Client: The target is a 4Fe-4S dicluster domain-containing protein from Rikenellaceae: MSRKQTEFVKLVSRLCEACWECIPACPRQVIGRVIFPGHRHVVFRYADRCVGCGTCVQACRLHVFRWISQPQKPVR

My starting nanobody, numbered sequentially along its chain, is: QVQLVESGGGLVQAGGSLRLSCAASGSISSINVMGWYRQAPGKERELVAAINSYGNTRYADSVKGRFTISRDNAKNTVYLQMNSLKPEDTAVYYCNFLNVRRYGYRYTLYDYWGKGTPVTVSS

Backbone model:
């Protein structure tokens, strides 16, 4: 089962070029892959594990992952 | 080595409140995510609450409206205010600090866990 968002981040699967670099970068193993004819992209396979670290947002140069809410200043 | 030290657990009657704290012993840099997990006997460890470096929070559905997570970055400390406690909240509570460091185009994960603090809610 796949989802297009967690509580913190959403993904835009059409921008994915299937480099898969974000999968090992996720510390809670939230991200899986879809591989079918005509469909090669990431999904949130375990969205309920997400803790909002933002590593996937930083890791993807194609901007597949985006914050659902714009980040404010870091908490002091 | 970094160690996380929880405090504030114990025995409380249903409807009561507890405040958990967790601080790092040792030198540790900025932390991406601080959180609390819990594990009741015979069950898997589950996320209770998390707070990231921007102040965004997530709560398990079972605790929303009753628990509040907060962090003090100057002290590298995370707190969990637990109100309206129920017997179902009985568990060992573990704090978790997650730091992700970028080295070039690789990421190293530093995932620190506390030893746990027991919370018992009597009816």
């Amino acid at each position: 089962m796949s989802r297009k968002q967690t509580e913190f981040v959403k993904l835009v699967s059409r921008l994915c070029e299937a480099c898969w670099e974000c999968i090992p970068a996720c510390p809670r193993q939230v991200i899986g892959r879809v591989i079918f004819p005509g469909h090669r992209h990431v999904v949130f396979r375990y969205a309920d594990r997400c803790v909002g670290c933002g590593t996937c947002v930083q890791a993807c140069r194609l901007h597949v992952f985006r914050w659902i809410s714009q980040p404010q200043k870091p908490v002091r | 080595q970094v160690q996380l030290v929880e405090s504030g657990g114990g025995l409380v009657q249903a409807g009561g409140s507890l405040r958990l704290s967790c601080a790092a012993s040792g030198s540790i840099s900025s932390i991406n995510v601080m959180g609390w997990y819990r594990q009741a006997p015979g069950k898997e460890r589950e996320l209770v609450a998390a707070i990231n470096s921007y102040g965004n929070t997530r709560y398990a559905d079972s605790v929303k409206g009753r628990f509040t997570i907060s962090r003090d970055n100057a002290k590298n400390t995370v707190y969990l205010q637990m109100n309206s406690l129920k017997p179902e909240d009985t568990a060992v509570y573990y704090c978790n600090f997650l730091n992700v460091r970028r080295y070039g185009y690789r990421y190293t994960l530093y995932d620190y866990w506390g030893k746990g603090t027991p919370v018992t809610v009597s009816s």

Where does it sit?

Consultant: On target loops around Phe8, Pro27–Arg28, Cys50–Cys53 and Pro71–Arg76, plus strand residue Trp67 and helical Asp48, Thr55 and Ala59. All structures and binding effects here, however plausible, are computed rather than measured.

Client: In CDR2, binder Tyr54 lies against target Trp67, Pro71 and Pro74; in CDR3, Asn96 hydrogen-bonds to target Arg28. Is binding enhanced by Y54R with N96W?

Consultant: No, it is predicted to diminish. Arg54 keeps only Trp67, while Trp96 rests against Arg28 and Val51 without the hydrogen bond. Either loss could matter.

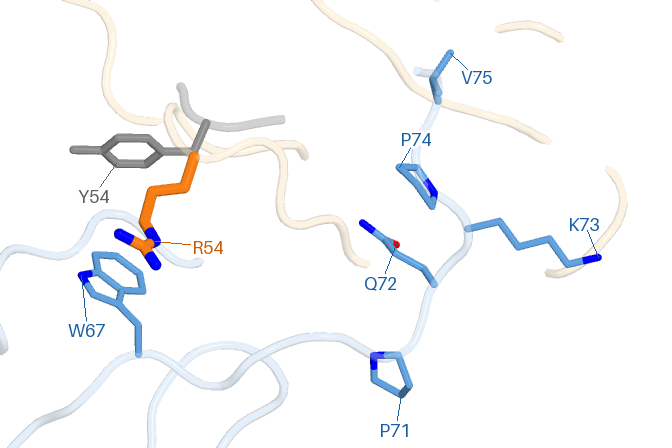
Y54R near target Trp67 and Pro71–Val75, with the old side chain gray, the new orange and target residues blue. Throughout, dashed lines are the polar contacts of just the one model drawn; the text counts only contacts that most of the models share.

Client: Binder Ser53 makes a backbone hydrogen bond with target Val75; CDR3's Gly104 has no steady contact. Is binding better after S53R and G104H?

Consultant: Better, yes, as modelled, so this becomes the running best. Arg53 keeps that bond and His104 makes no lasting contact, leaving the gain unexplained.

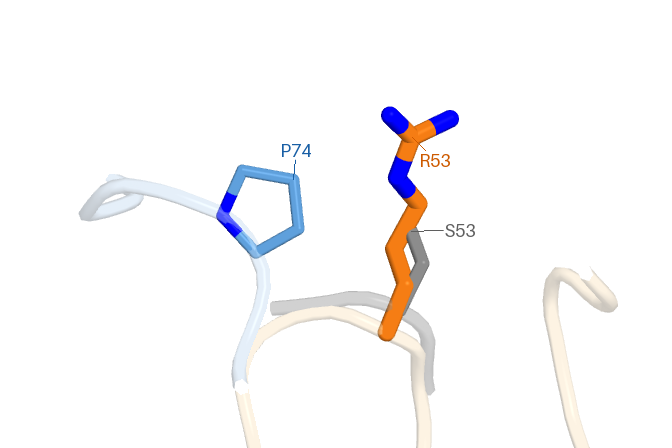
S53R beside target Pro74.

Client: Binder Tyr54 now also touches target Gln72. Does Y54V disrupt association?

Consultant: Yes, severely, the predictions say. Val54 only grazes target Gln72–Val75, and binder Arg53 loses its backbone bond. Valine is probably too short to reach Trp67.

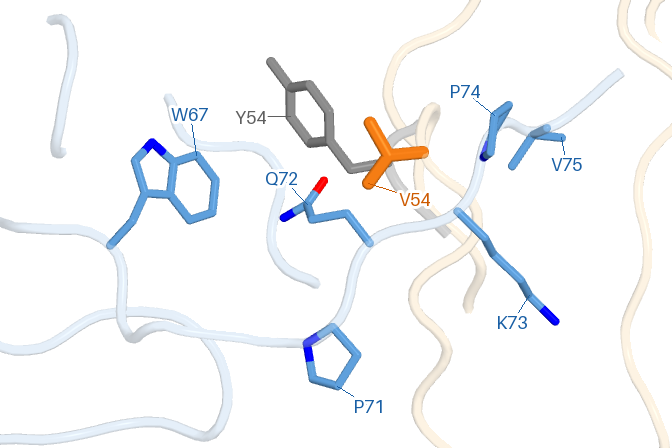
Y54V near target Trp67 and Pro71–Val75.

Client: CDR3's Tyr107 contacts target Thr55 and Ala59 and hydrogen-bonds to Gln58's backbone. I'm curious whether Y107L with Y54I holds the target more firmly than the running best.

Consultant: No, less firmly, by prediction. Leu107 touches Gln58 and Ala59 without hydrogen bonding. Ile54 merely brushes Gln72, and binder Arg53 and Asn73 lose their bonds to target Val75, suggesting that edge loosens.

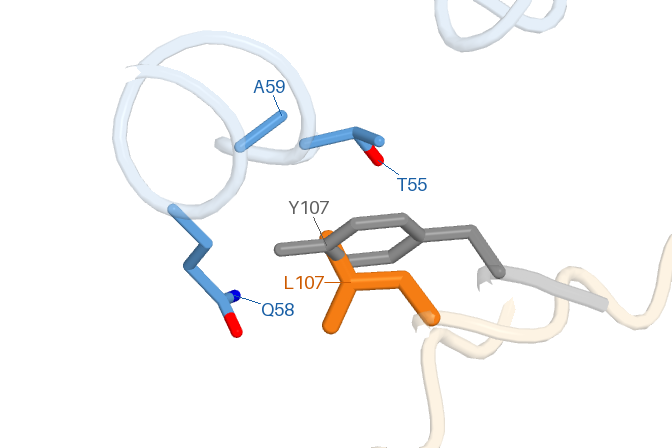
Y107L beside target Thr55, Gln58 and Ala59.

Client: In CDR2, Asn52 hydrogen-bonds to target Gly52's backbone. Arg58 does likewise with Asp48 and Cys50, and touches Glu7, Phe8 and Asp48. Do N52G and R58K enhance binding?

Consultant: No, computed binding is diminished. Lys58 retains the backbone bonds and Phe8 contact, but glycine has no side chain to bond with the target, a plausible cost.

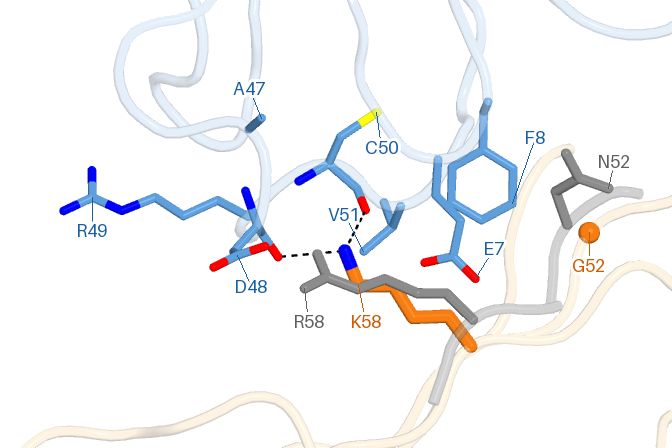
R58K and N52G near target Glu7, Phe8 and Ala47–Val51.

Client: CDR1's Asn32 touches target Cys53 and bonds to its backbone; CDR3's Leu98 rests on target Pro27. Is binding better after N32Y and L98V, or not?

Consultant: Not. It's predicted to be far worse, with no reliable bound arrangement. Tyrosine may crowd the Cys53 loop, but the substitutions aren't separated.

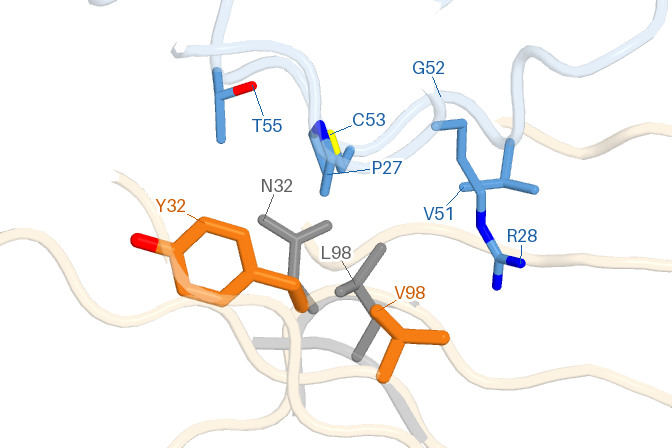
L98V and N32Y near target Pro27, Arg28, Val51–Cys53 and Thr55.

Client: Binder Val100 contacts target Pro27 and Thr55. Does V100T, with R58L at the Asp48 and Cys50 contact, disrupt association?

Consultant: Yes, modelled association suffers greatly. Thr100 hydrogen-bonds to Thr55 but leaves Pro27. Leu58 keeps Glu7 and Phe8 without the backbone bonds, and binder Leu47 loses target Val51. Weaker nonpolar packing may contribute.

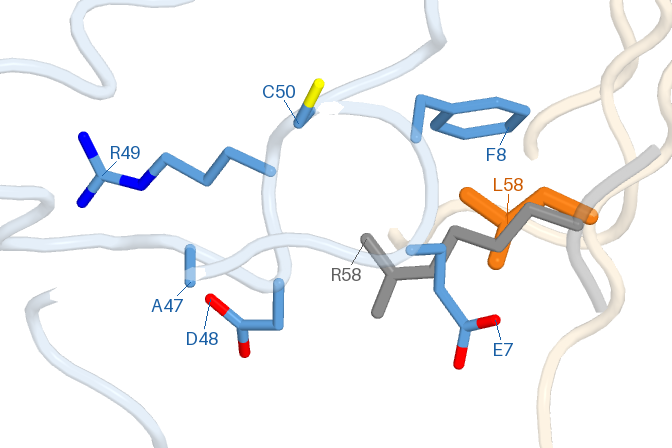
R58L near target Glu7, Phe8 and Ala47–Cys50.

Client: Back at the Trp67 patch, does Y54H alone hold the target more firmly?

Consultant: No, less firmly, in the model. His54 touches only target Gln72, and the neighbouring bonds to Val75 disappear. A smaller, more polar ring apparently cannot cover the tryptophan and prolines.

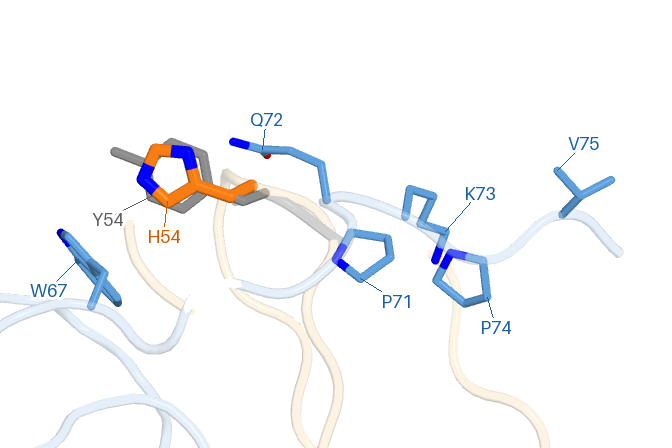
Y54H near target Trp67 and Pro71–Val75.

Client: Is binding enhanced by L98S, against target Pro27?

Consultant: No, predicted binding is essentially unaltered. Ser98 still touches Pro27, so leucine's bulk seems dispensable. We keep Leu98.

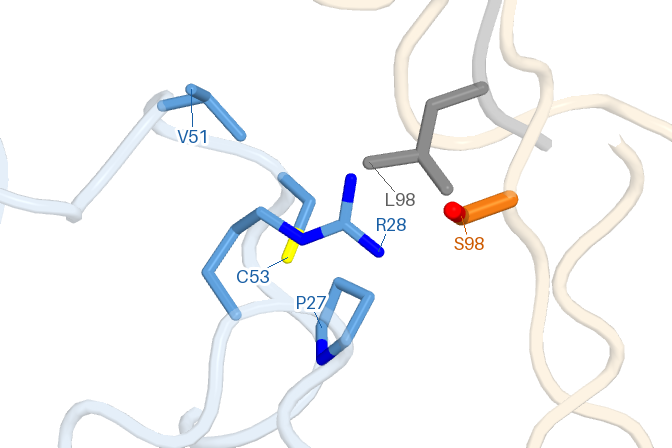
L98S near target Pro27, Arg28, Val51 and Cys53.

Client: Is binding better after Y54F and R58V, changing the Trp67 and Asp48 contacts together?

Consultant: No, it's predicted to be much worse, and no convincing complex emerges. Losing tyrosine's hydroxyl or introducing branched valine could be responsible.

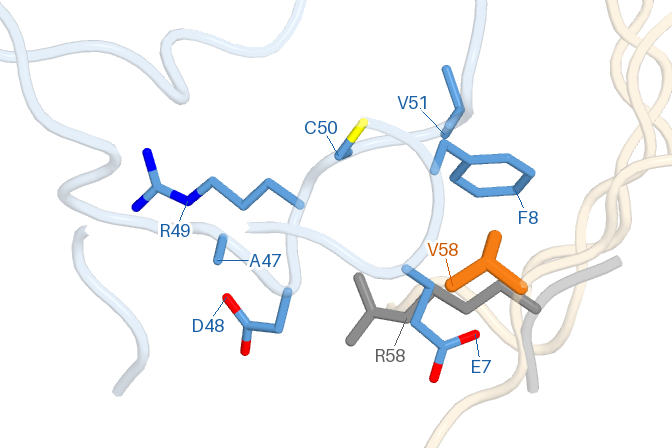
R58V near target Glu7, Phe8 and Ala47–Val51.

Client: CDR3's Asp111 forms a salt bridge with target Arg28. Does D111F disrupt association?

Consultant: Yes, drastically in the predictions, leaving no dependable placement. Arg28 probably needs its charge partner, and a bulky ring cannot replace it.

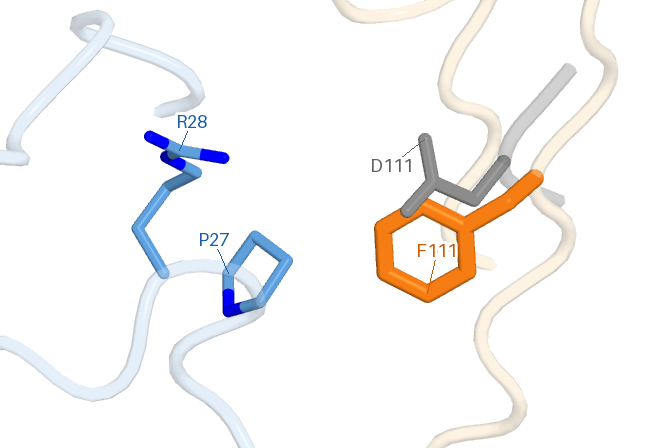
D111F near target Pro27 and Arg28.

Client: CDR1's Val33 nestles against target Val51 and Cys53. I wonder whether V33I, with R58A removing arginine's backbone bonds, gives a firmer hold.

Consultant: No, a far weaker one is predicted, without a trustworthy pose. Isoleucine might overfill a snug spot, though this pair cannot establish that.

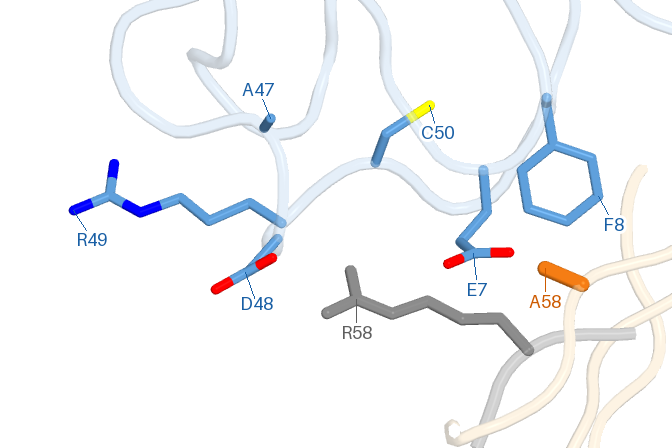
R58A near target Glu7, Phe8 and Ala47–Cys50.

Client: At the Val51 and Trp67 contacts, is binding enhanced by V33A with Y54L?

Consultant: No, essentially unaltered as computed, so neither is kept. Ala33 retains target Val51 and Cys53, and Leu54 reaches Trp67. The Val75 bonds vanish, but new packing by binder Asn52 and Asn56 may compensate.

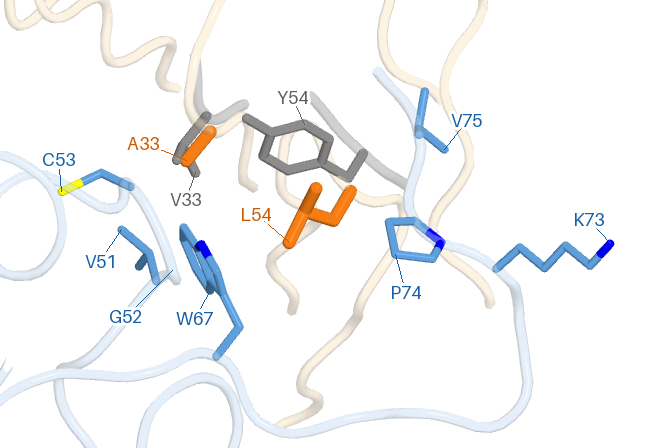
Y54L and V33A near target Val51–Cys53, Trp67 and Lys73–Val75.

Client: CDR2's Asn56 touches target Phe8, and CDR3's Leu109 touches target Pro27. Is binding better after N56A and L109F?

Consultant: Better, yes, by prediction, and both join the running best. Ala56 keeps Phe8, while Phe109 spreads across Ala25, Cys26 and Pro27. The broader ring plausibly suits this nonpolar surface, though alanine may share the credit.

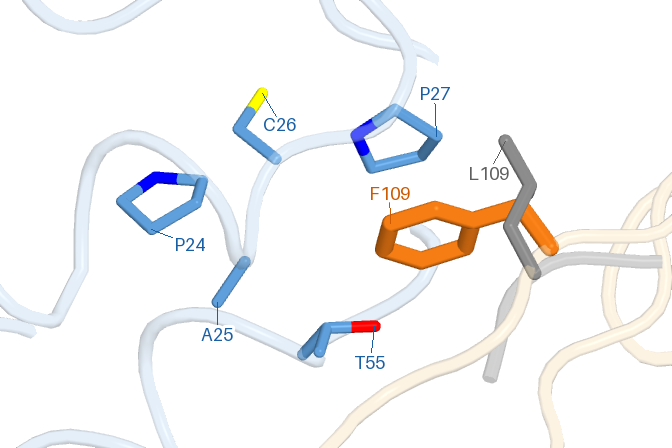
L109F beside target Pro24–Pro27 and Thr55.

Client: Binder Tyr107 now covers target Ala25, Thr55 and Ala59, and Asp111 still pairs with Arg28. Do Y107R and D111P disrupt association?

Consultant: Yes, predicted association falls sharply. Arg107 trades that packing for a hydrogen bond to Gln58. Pro111 makes no steady contact, and binder Asn96 also releases Arg28. Both patches probably suffer.

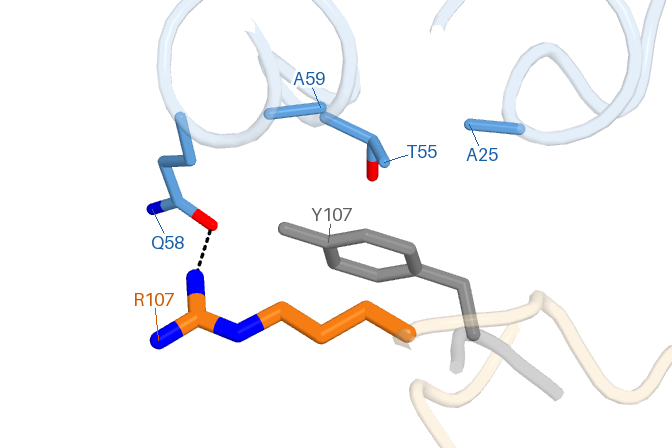
Y107R near target Ala25, Thr55, Gln58 and Ala59.

Client: Would N32H, at the hydrogen bond to target Cys53, hold more firmly than the running best?

Consultant: No, about as firmly, in the model. His32 scarcely meets Cys53, suggesting that bond contributes little. Asn32 stays.

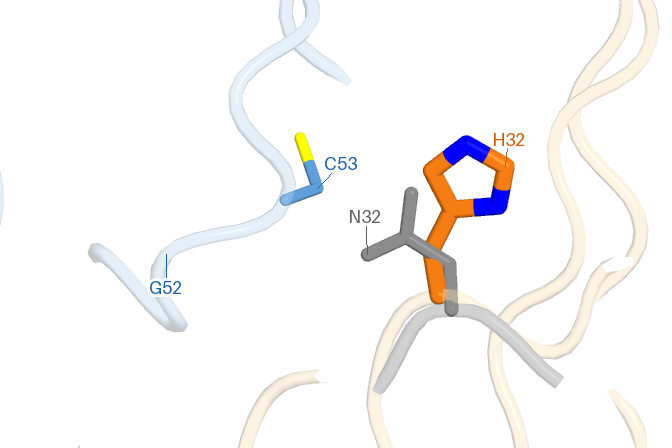
N32H near target Gly52 and Cys53.

Client: Binder Asn96 and Asp111 both engage target Arg28. Is binding enhanced by N96F with D111S?

Consultant: No, it is predicted to diminish. Neither replacement holds a contact, which likely leaves Arg28 short of polar partners.

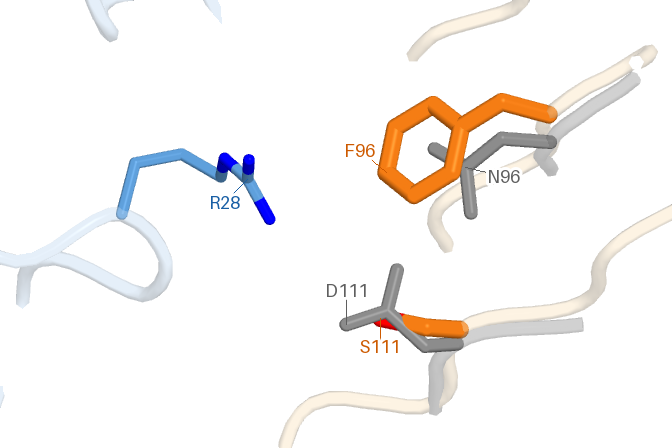
N96F and D111S near target Arg28.

Client: Binder Tyr54 currently touches target Trp67, Pro71, Lys73 and Pro74, and Leu98 touches Pro27. Is binding better after Y54H with L98I?

Consultant: No, worse, as modelled. Ile98 adds contact with Arg28, but His54 only skims Trp67. Histidine's earlier showing makes it the likelier cause.

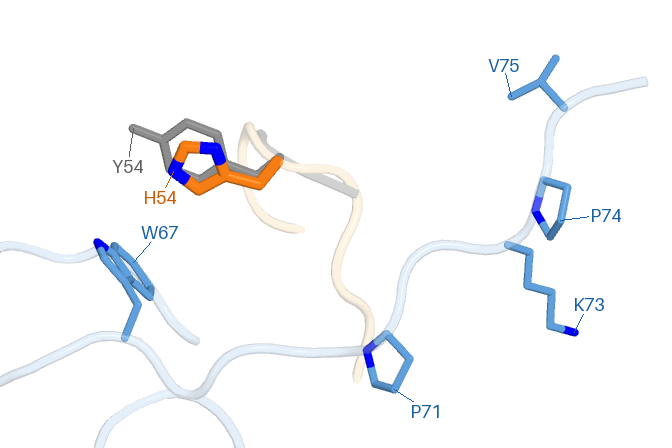
Y54H near target Trp67, Pro71 and Lys73–Val75.

Client: Binder Arg58 still touches target Glu7, Phe8 and Asp48, bonding to the Asp48 and Cys50 backbones. Does R58A alone disrupt association?

Consultant: No, association is predicted to improve, making this the running best. Ala58 keeps Glu7 and Phe8 without those bonds. The resulting complex shows framework Lys64 forming a salt bridge with target Glu7, perhaps helped by arginine's removal. This casts suspicion on V33I in the earlier round, although the background has changed.

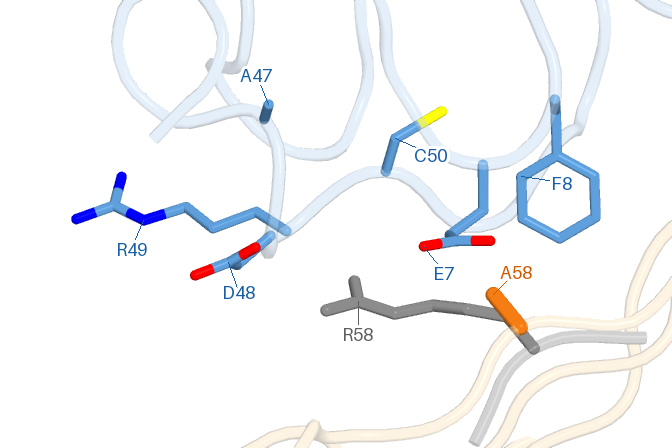
R58A near target Glu7, Phe8 and Ala47–Cys50.

Client: Which design is best overall?

Consultant: That one, carrying S53R, N56A, R58A, G104H and L109F, with predicted binding far better than at the start: QVQLVESGGGLVQAGGSLRLSCAASGSISSINVMGWYRQAPGKERELVAAINRYGATAYADSVKGRFTISRDNAKNTVYLQMNSLKPEDTAVYYCNFLNVRRYHYRYTFYDYWGKGTPVTVSS

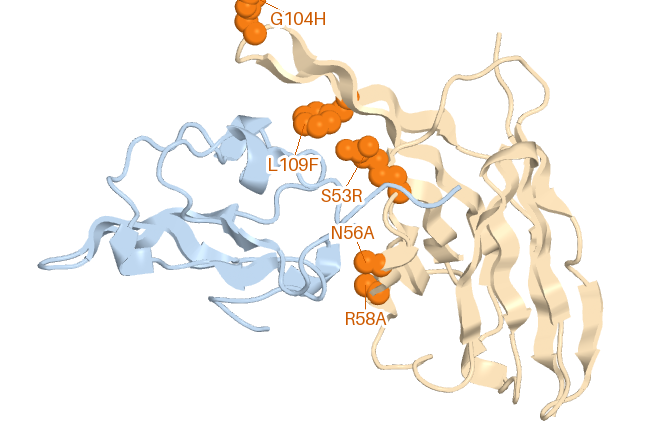
The whole final complex, target pale blue and binder pale orange, with side chains that differ from the start as orange spheres.

Client: What does this target want from a binder?

Consultant: The predictions favor polar partners for target Arg28: binder Asp111 for charge, with Tyr37 and Asn96 hydrogen bonding. They favor aromatic coverage, with Tyr54 on target Trp67 and its neighbouring prolines, Tyr107 on Ala25, Thr55 and Ala59, and probably Phe109 on Ala25–Pro27.

Small side chains suit binder positions 56 and 58 beside target Phe8, and position 33 against Val51 and Cys53. Binder positions 32 and 98 tolerate histidine and serine respectively. Avoid replacing Asp111 or putting valine or histidine at 54. Be wary of isoleucine at 33 and leucine or valine at 58, though those appear only in paired substitutions.